Design review of a nanobody against MJ0789

A tyrosine on a strand of MJ0789, an uncharacterized protein from Methanocaldococcus jannaschii, marked the site studied here. Near it lay several leucines and a valine, along with many acidic side chains. The binder was a 122-residue nanobody, and each mutant was made from the current lead and compared with it. All structures and binding outcomes came from a prediction model, and none was measured in an assay.

Target sequence: MKVKIDYDYENDNLLVYKEGAKSKKTLDLDDILIDFDENGDVVGIEILNASKLFNVDKYDLLKNLIKFEAVGKITKDLITLNIKLYLLRRKKEIIKESVVKGLNTIGLKEGEVVIG

Starting binder: EVQLVESGGGVVQPGGSLRLSCAASGFSGDVLASYWYRQAAGIERELIASIRAFGHIKYVDSVKGRFTISRDNSENTMYLQMNSLRAEDTGLYYCASRVFLSDDDTPSRTYWGQGTLVTVSS

This is the structural model for those sequences.
């Protein structure tokens, strides 16, 4: 499935999703919403206040974001999500990272998940 | 062509209720988000409620517990149920949709209705 990226500049919301995928479960980590299909694979991630989370200008997210990658490790109790934004400034690639942690309150299958 | 048409505005007493509708037509792509905004006189418009692509619903704090956003996909219509209305809820209410209309090379766009007036007065 093709991964699509939408940045809503007015609301500072970054949405990354697999086109045509269906969400079965959603994990709400306040500013980050993660959607999983029936197999436990990540099909979507929405990041509220994205410019603040990554300490970047909103204009960079609007114009210069060329790649998104998120890798998560899920245990019985915890989810750790490492998120990378790849920005192209003056033909130079810059990576911005954030690590987000949360509780596995919805019984997600243990293992690794990837979107990006 | 894409059109959003709001209806259901009017004059209501404090504590009263209204239900706004936003009928959508002409869409041929993905609806990534649906929004209600309001604008009081002399103030920048404010996002008050949203439904995201996977159905996530968010509200601004001032309307939580009083307003409910919903969507009927079979009718291409979004609703805003407004209960316990207050004088400060008076304003012009706009629906908007963020839509991806074509293939990978066309950016997403936000389409706006023309607004429906809500007046809360004693």
């Amino acid at each position: 499935m093709k991964v699509k990226i939408d940045y809503d500049y007015e609301n500072d919301n970054l949405l990354v999703y697999k086109e045509g995928a269906k969400s079965k479960k959603t994990l709400d980590l306040d500013d980050i919403l993660i959607d999983f299909d029936e197999n436990g694979d990540v099909v979507g991630i929405e990041i509220l206040n994205a410019s603040k989370l990554f300490n970047v200008d909103k204009y960079d997210l609007l114009k210069n974001l060329i790649k998104f990658e998120a890798v998560g490790k899920i245990t019985k109790d915890l989810i750790t999500l490492n998120i990378k934004l790849y920005l192209l400034r003056r033909k130079k690639e810059i990576i911005k990272e954030s690590v987000v942690k949360g509780l596995n309150t919805i019984g997600l299958k243990e293992g690794e998940v990837v979107i990006g | 062509e894409v059109q959003l048409v709001e209806s259901g505005g009017g004059v209501v007493q404090p504590g009263g209720s209204l239900r706004l509708s936003c009928a959508a037509s002409g869409f041929s792509g993905d609806v990534l988000a649906s929004y209600w905004y309001r604008q009081a006189a002399g103030i920048e418009r404010e996002l008050i409620a949203s439904i995201r692509a996977f159905g996530h619903i968010k509200y601004v704090d001032s309307v939580k517990g009083r307003f409910t956003i919903s969507r009927d996909n079979s009718e291409n219509t979004m609703y805003l149920q407004m209960n316990s209305l207050r004088a400060e809820d008076t304003g012009l209410y706009y629906c908007a949709s963020r839509v991806f209309l074509s293939d990978d090379d066309t950016p997403s766009r936000t389409y706006w209705g023309q607004g429906t007036l809500v007046t809360v007065s004693s």

Residues were numbered sequentially along each chain, not by an antibody scheme.

F54S replaced a CDR2 phenylalanine that rested against target Y17, S23, D35, V43 and G44. What it did, basically, was leave predicted binding about where it was. The pose shifted, and the serine met target S23, K24 and K25 and hydrogen-bonded to T26. These contacts may have made up for the missing ring. The starting design remained the lead.

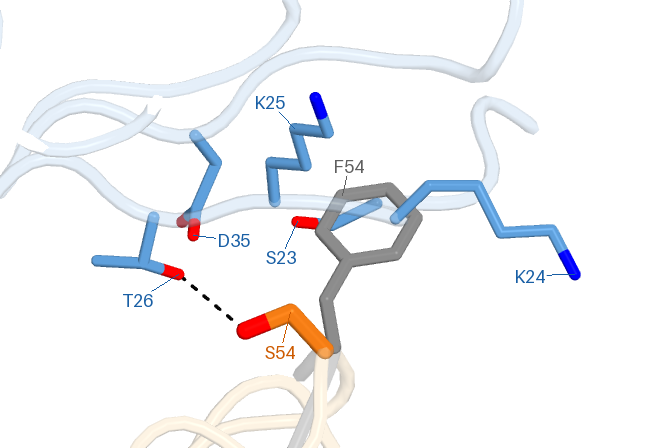
F54S near target S23, K24, K25 and T26, with the old binder laid onto the new pose, the old side chain gray, the new one orange and target residues blue. Each close-up shows one of several predicted models, with close polar atoms joined by dashes; some don't hold up in repeat predictions, and the text doesn't count them.

A33G removed the methyl group of a CDR1 alanine that had no steady contact with the target. According to the structural model, it increased binding. The glycine made no steady contact either, but binder K58 gained packing against target L33, and binder F100 against target D6. A more flexible loop may have let the interface settle differently. This mutant became the current lead.

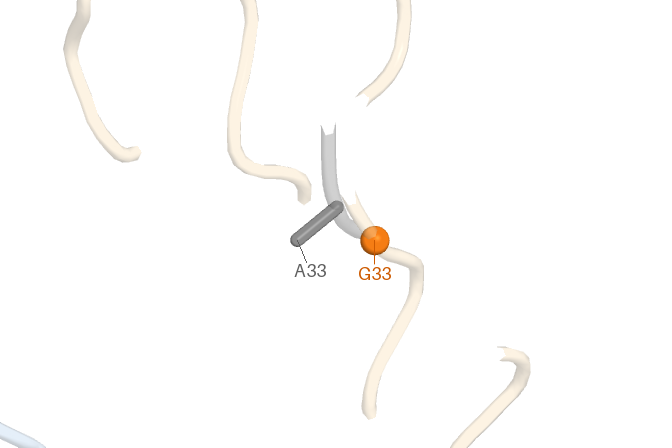
A33G, with no target residue close enough to be drawn.

K58R changed a CDR2 lysine that formed a salt bridge with target D28, hydrogen-bonded to the backbone of target D30 and lay against L33 and L48. Bearing this substitution, the binder was predicted to bind about as strongly. Of those contacts the arginine kept only L48. New hydrogen bonds elsewhere, including one from binder H56 to target D35, perhaps offset the losses. The edit was not kept.

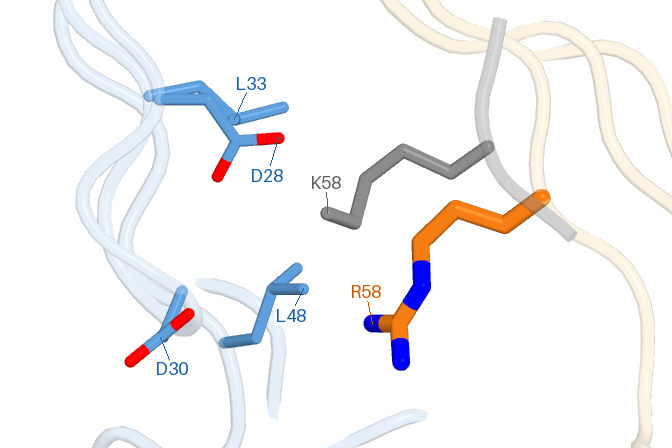
K58R beside target D28, D30, L33 and L48.

R98Y replaced a CDR3 arginine that made salt bridges with target D6 and D8 and a hydrogen bond to the Y7 backbone. Its net effect on modelled binding was negligible, and it was set aside. The tyrosine still lay against both aspartates and hydrogen-bonded to D6, suggesting that a long hydrogen-bond donor could stand in for the charge.

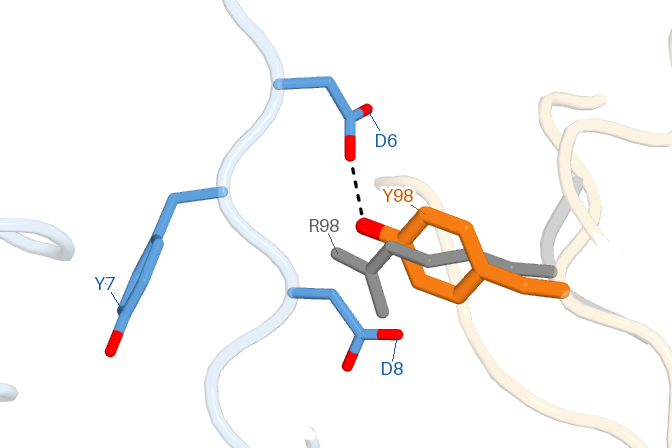
R98Y beside target D6, Y7 and D8.

D103Y altered a CDR3 aspartate that only grazed target K4. In the structural model, binding was essentially unaffected. The tyrosine merely brushed target K2 and K4, so the position was probably too peripheral for a ring to help. The lead stayed as it was.

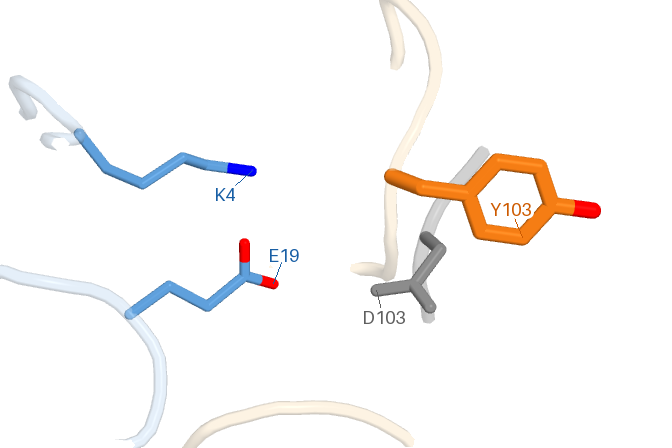
D103Y with target K4 and E19.

T110H changed a CDR3 threonine in faint contact with target D8. With this substitution, the binder was predicted to bind less strongly, and the edit was dropped. The histidine skimmed target D8, E10 and N11, while binder H56 lost its hold on target D28. The local contacts did not explain the decline.

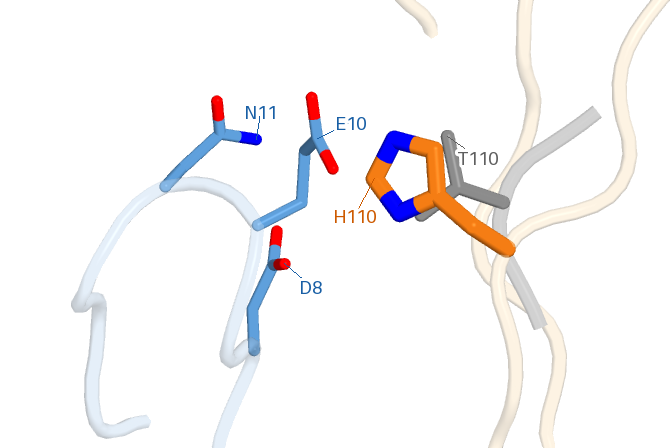
T110H near target D8, E10 and N11.

R52D reversed the charge of a CDR2 arginine that lay against target L33 and formed a salt bridge with E46. What it did was reduce predicted binding sharply. The aspartate sat close to target E46, so attraction probably gave way to repulsion, and binder A53 also came away from target L15. The lead kept its arginine.

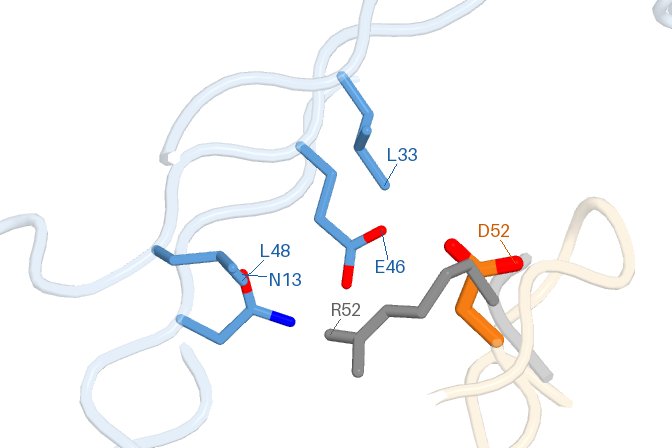
R52D among target N13, L33, E46 and L48.

F100N replaced a CDR3 phenylalanine that leaned on target D6 and Y17. According to the model, binding stayed about level. The asparagine hydrogen-bonded to target Y17, which may have compensated for the lost packing. The edit was not carried forward.

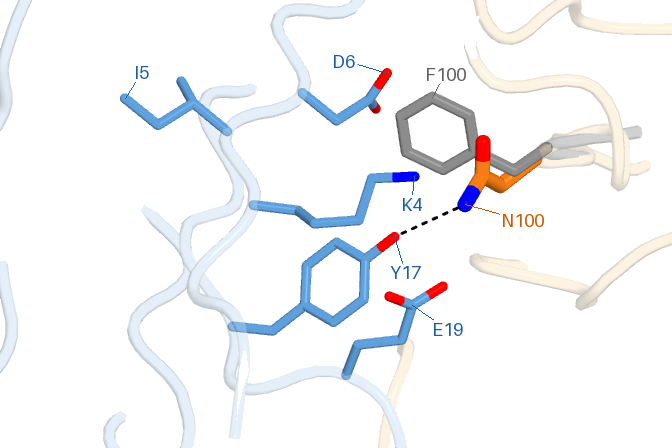
F100N near target K4, D6 and Y17.

F54W enlarged the CDR2 ring that sat against target Y17, S23, D35, V43 and G44. Carrying the tryptophan, the binder was expected to bind far less strongly, and the edit was rejected. The new ring kept target Y17, S23 and D35 but lost V43 and G44, and binder D30 lost its hydrogen bond to target Y17. Tryptophan was probably too bulky to seat as phenylalanine had, whereas the small serine had allowed another arrangement.

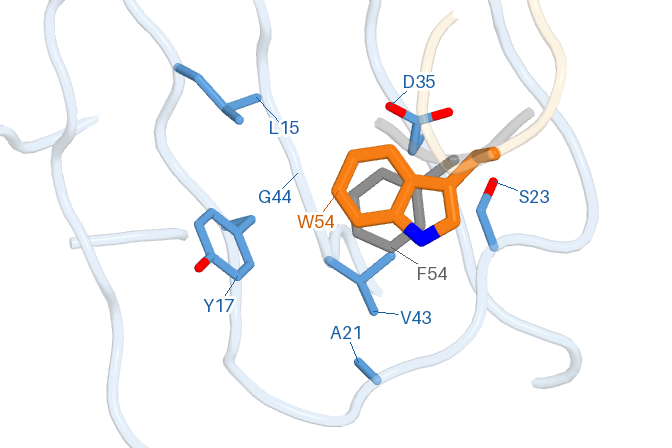
F54W among target Y17, S23, D35, V43 and G44.

A53L lengthened a CDR2 alanine that touched target L15. In effect, it left computed binding as it was. The leucine reached target Y17 as well, but binder F54 lost contact with target G44 and binder Y37 lost its hydrogen bond to target N11. Gains and losses may have cancelled, and the edit was not kept.

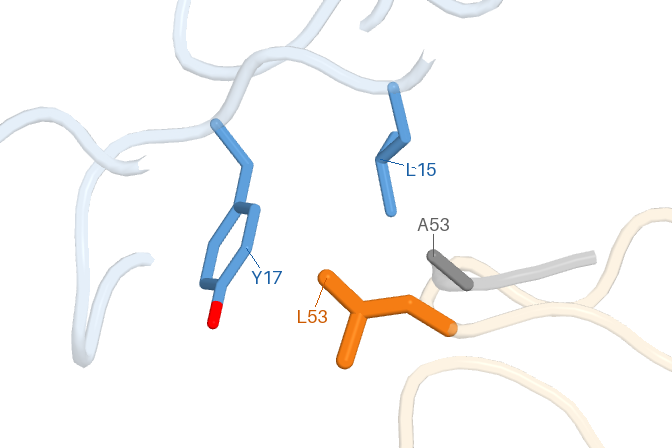
A53L beside target L15 and Y17.

A53H put a histidine in place of the same alanine next to target L15. The structural model indicated a slight increase in binding. Like leucine, the histidine touched target L15 and Y17, so reach alone did not explain the difference. Its flat, polar ring may have suited the tyrosine's surroundings better. This mutant, carrying A33G and A53H, became the current lead.

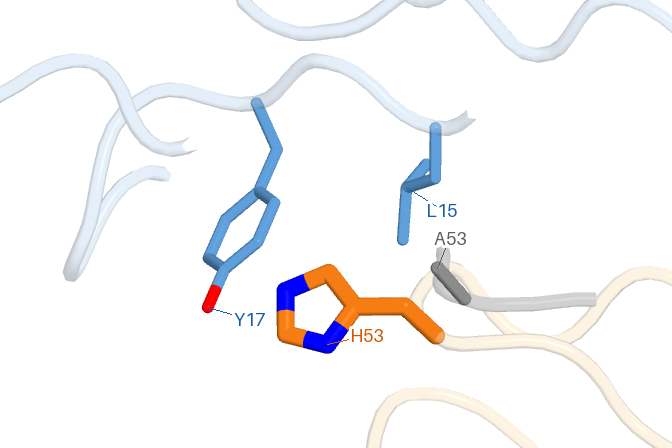
A53H beside target L15 and Y17.

F100Y added a hydroxyl to the CDR3 ring, which in this lead contacted target K4, I5, D6 and Y17. Bearing the tyrosine, the binder had much the same predicted affinity. The ring stayed against target K4 and Y17 and hydrogen-bonded to the I5 backbone, while binder D104 lost its salt bridge with target K2. It appeared to be an even trade, and phenylalanine was retained.

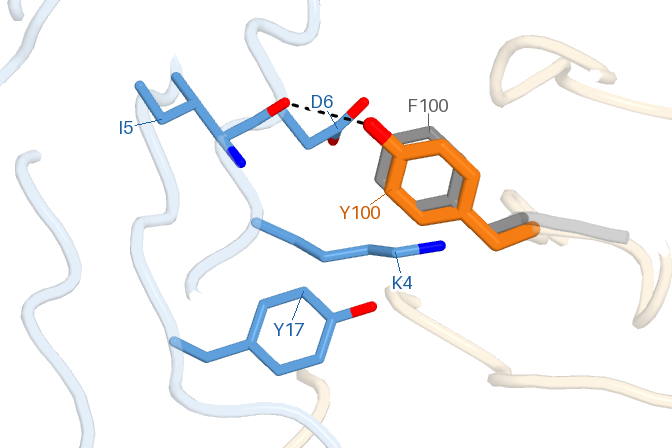
F100Y near target K4, I5, D6 and Y17.

R52F replaced the CDR2 arginine whose only partner in the current lead was target E46, through packing and a salt bridge. What this edit did was boost predicted binding. The phenylalanine lay across target L33, E46 and L48, and binder H56 and K58 both regained contacts with target D28. Covering the two leucines was probably worth more than pairing with the glutamate. R52F joined A33G and A53H in the current lead.

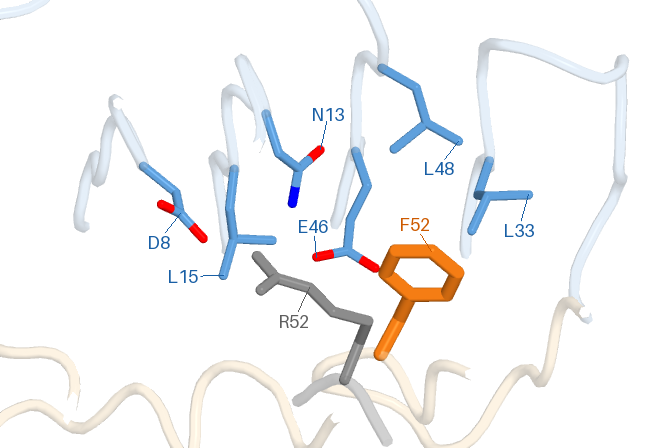
R52F among target L15, L33, E46 and L48.

D30N neutralized a CDR1 aspartate that touched and hydrogen-bonded to target Y17 but sat near the like charge of target E19. According to the structural model, it decreased binding. The asparagine held no steady contact, and binder F100 came away from target D6 and Y17. The aspartate may have helped organize this region by more than its charge cost, so it stayed.

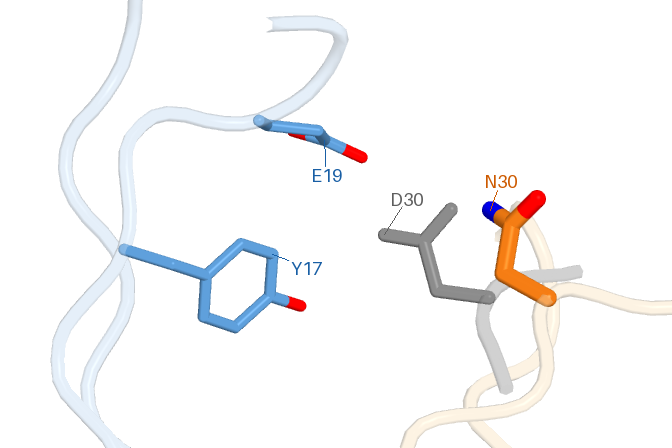
Binder D30N near target Y17 and E19.

F100L exchanged the CDR3 ring, now against target K4, D6 and Y17, for a branched aliphatic side chain. With leucine there, the binder was modelled as binding less strongly, and the edit was dropped. Leucine made only glancing contact with target K4 and Y17, and binder D30 also let go of that tyrosine. The position seemed to need either a ring or, as with asparagine, a hydrogen bond to engage target Y17.

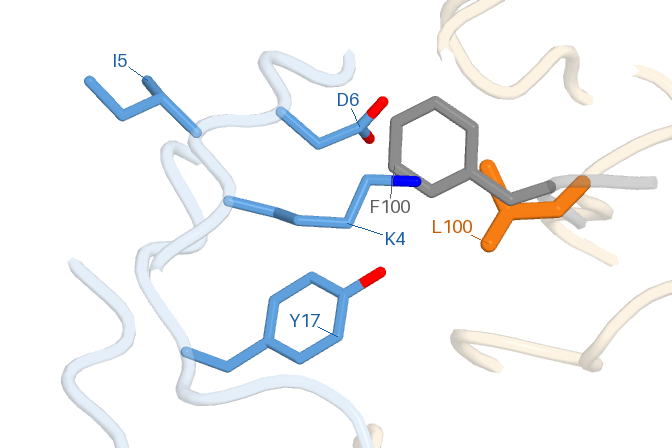
F100L near target K4, I5, D6 and Y17.

S108R replaced a CDR3 serine that hydrogen-bonded to target D6. Its overall effect was to reduce predicted binding. The arginine formed a salt bridge with target D6 and a hydrogen bond to the I5 backbone, but binder F100 lost target D6 and binder D30 lost target Y17. The larger side chain probably disturbed more than it added, and serine was retained.

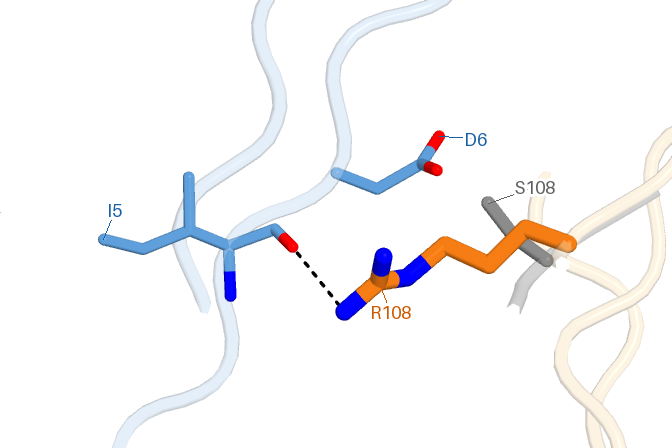
S108R beside target I5 and D6.

F54H put a smaller, polar ring where the CDR2 phenylalanine met target Y17, S23, D35 and V43. In the model, binding fell steeply, and the edit was rejected. The histidine hydrogen-bonded to target D35, the pose shifted, and binder F52 lost target L33 and E46. Unlike the shift seen with serine in the starting design, this one apparently gave up packing without an adequate replacement.

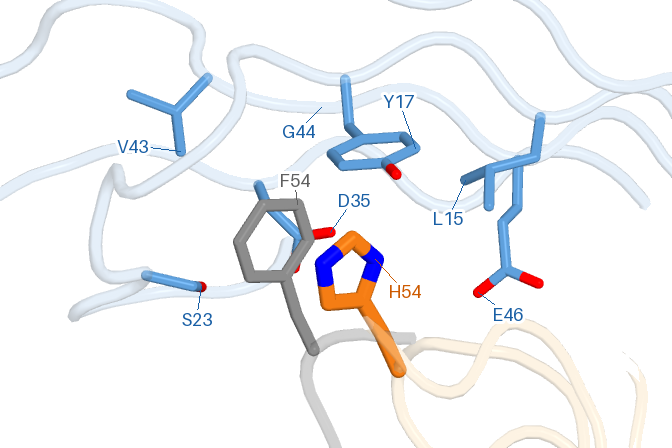
F54H among target Y17, S23, D35, V43 and E46.

R98N shortened the CDR3 residue that bridged target D6 and D8 and hydrogen-bonded to the Y7 backbone. Bearing this substitution, the binder was predicted to bind far less strongly, so arginine stayed. The asparagine touched only target D8, and binder F100 lost target D6 and Y17. It was probably too short to span both aspartates as arginine and tyrosine had.

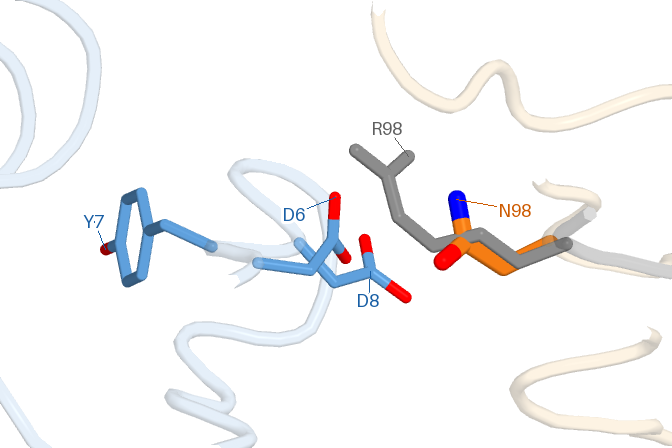
R98N beside target D6, Y7 and D8.

The best design of the series carried A33G, R52F and A53H. Its predicted binding was far better than that of the start, and its interface was modelled with confidence.

Final binder: EVQLVESGGGVVQPGGSLRLSCAASGFSGDVLGSYWYRQAAGIERELIASIFHFGHIKYVDSVKGRFTISRDNSENTMYLQMNSLRAEDTGLYYCASRVFLSDDDTPSRTYWGQGTLVTVSS

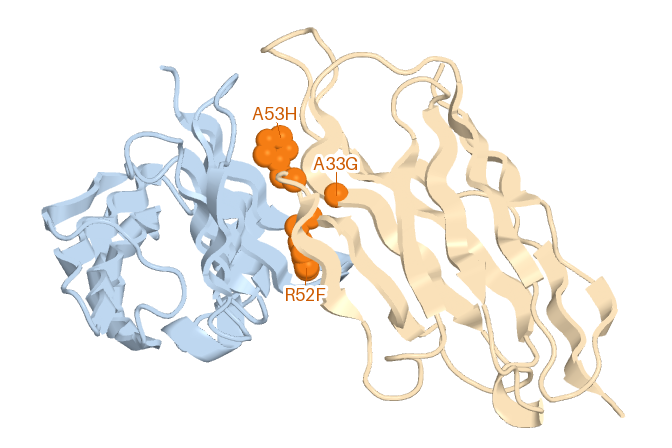
The whole final complex, with the target pale blue, the binder pale orange and the side chains that differ from the start as orange spheres.

The predictions favored a binder that laid CDR2 rings over the target's nonpolar side chains: F52 on target L33 and L48, H53 on target L15 and Y17, and F54 between target Y17 and V43. Around these, binder H56 and K58 held target D28. In CDR3, position 98 needed a side chain long enough to reach both target D6 and D8, either arginine or tyrosine. Position 100 accepted phenylalanine, tyrosine or asparagine, each of which engaged target Y17, and the small S108 suited target D6. In CDR1, glycine was preferred to alanine at 33, and aspartate to asparagine at 30.

The predictions weighed most heavily against an acid at binder position 52 facing target E46, tryptophan or histidine at 54, and the short asparagine at 98. They also disfavored leucine at 100, arginine at 108 and histidine at 110. Although the site was acidic, an added salt bridge did not ensure stronger modelled binding, and the favored side chains were those that packed well while preserving their neighbors' contacts around target Y17.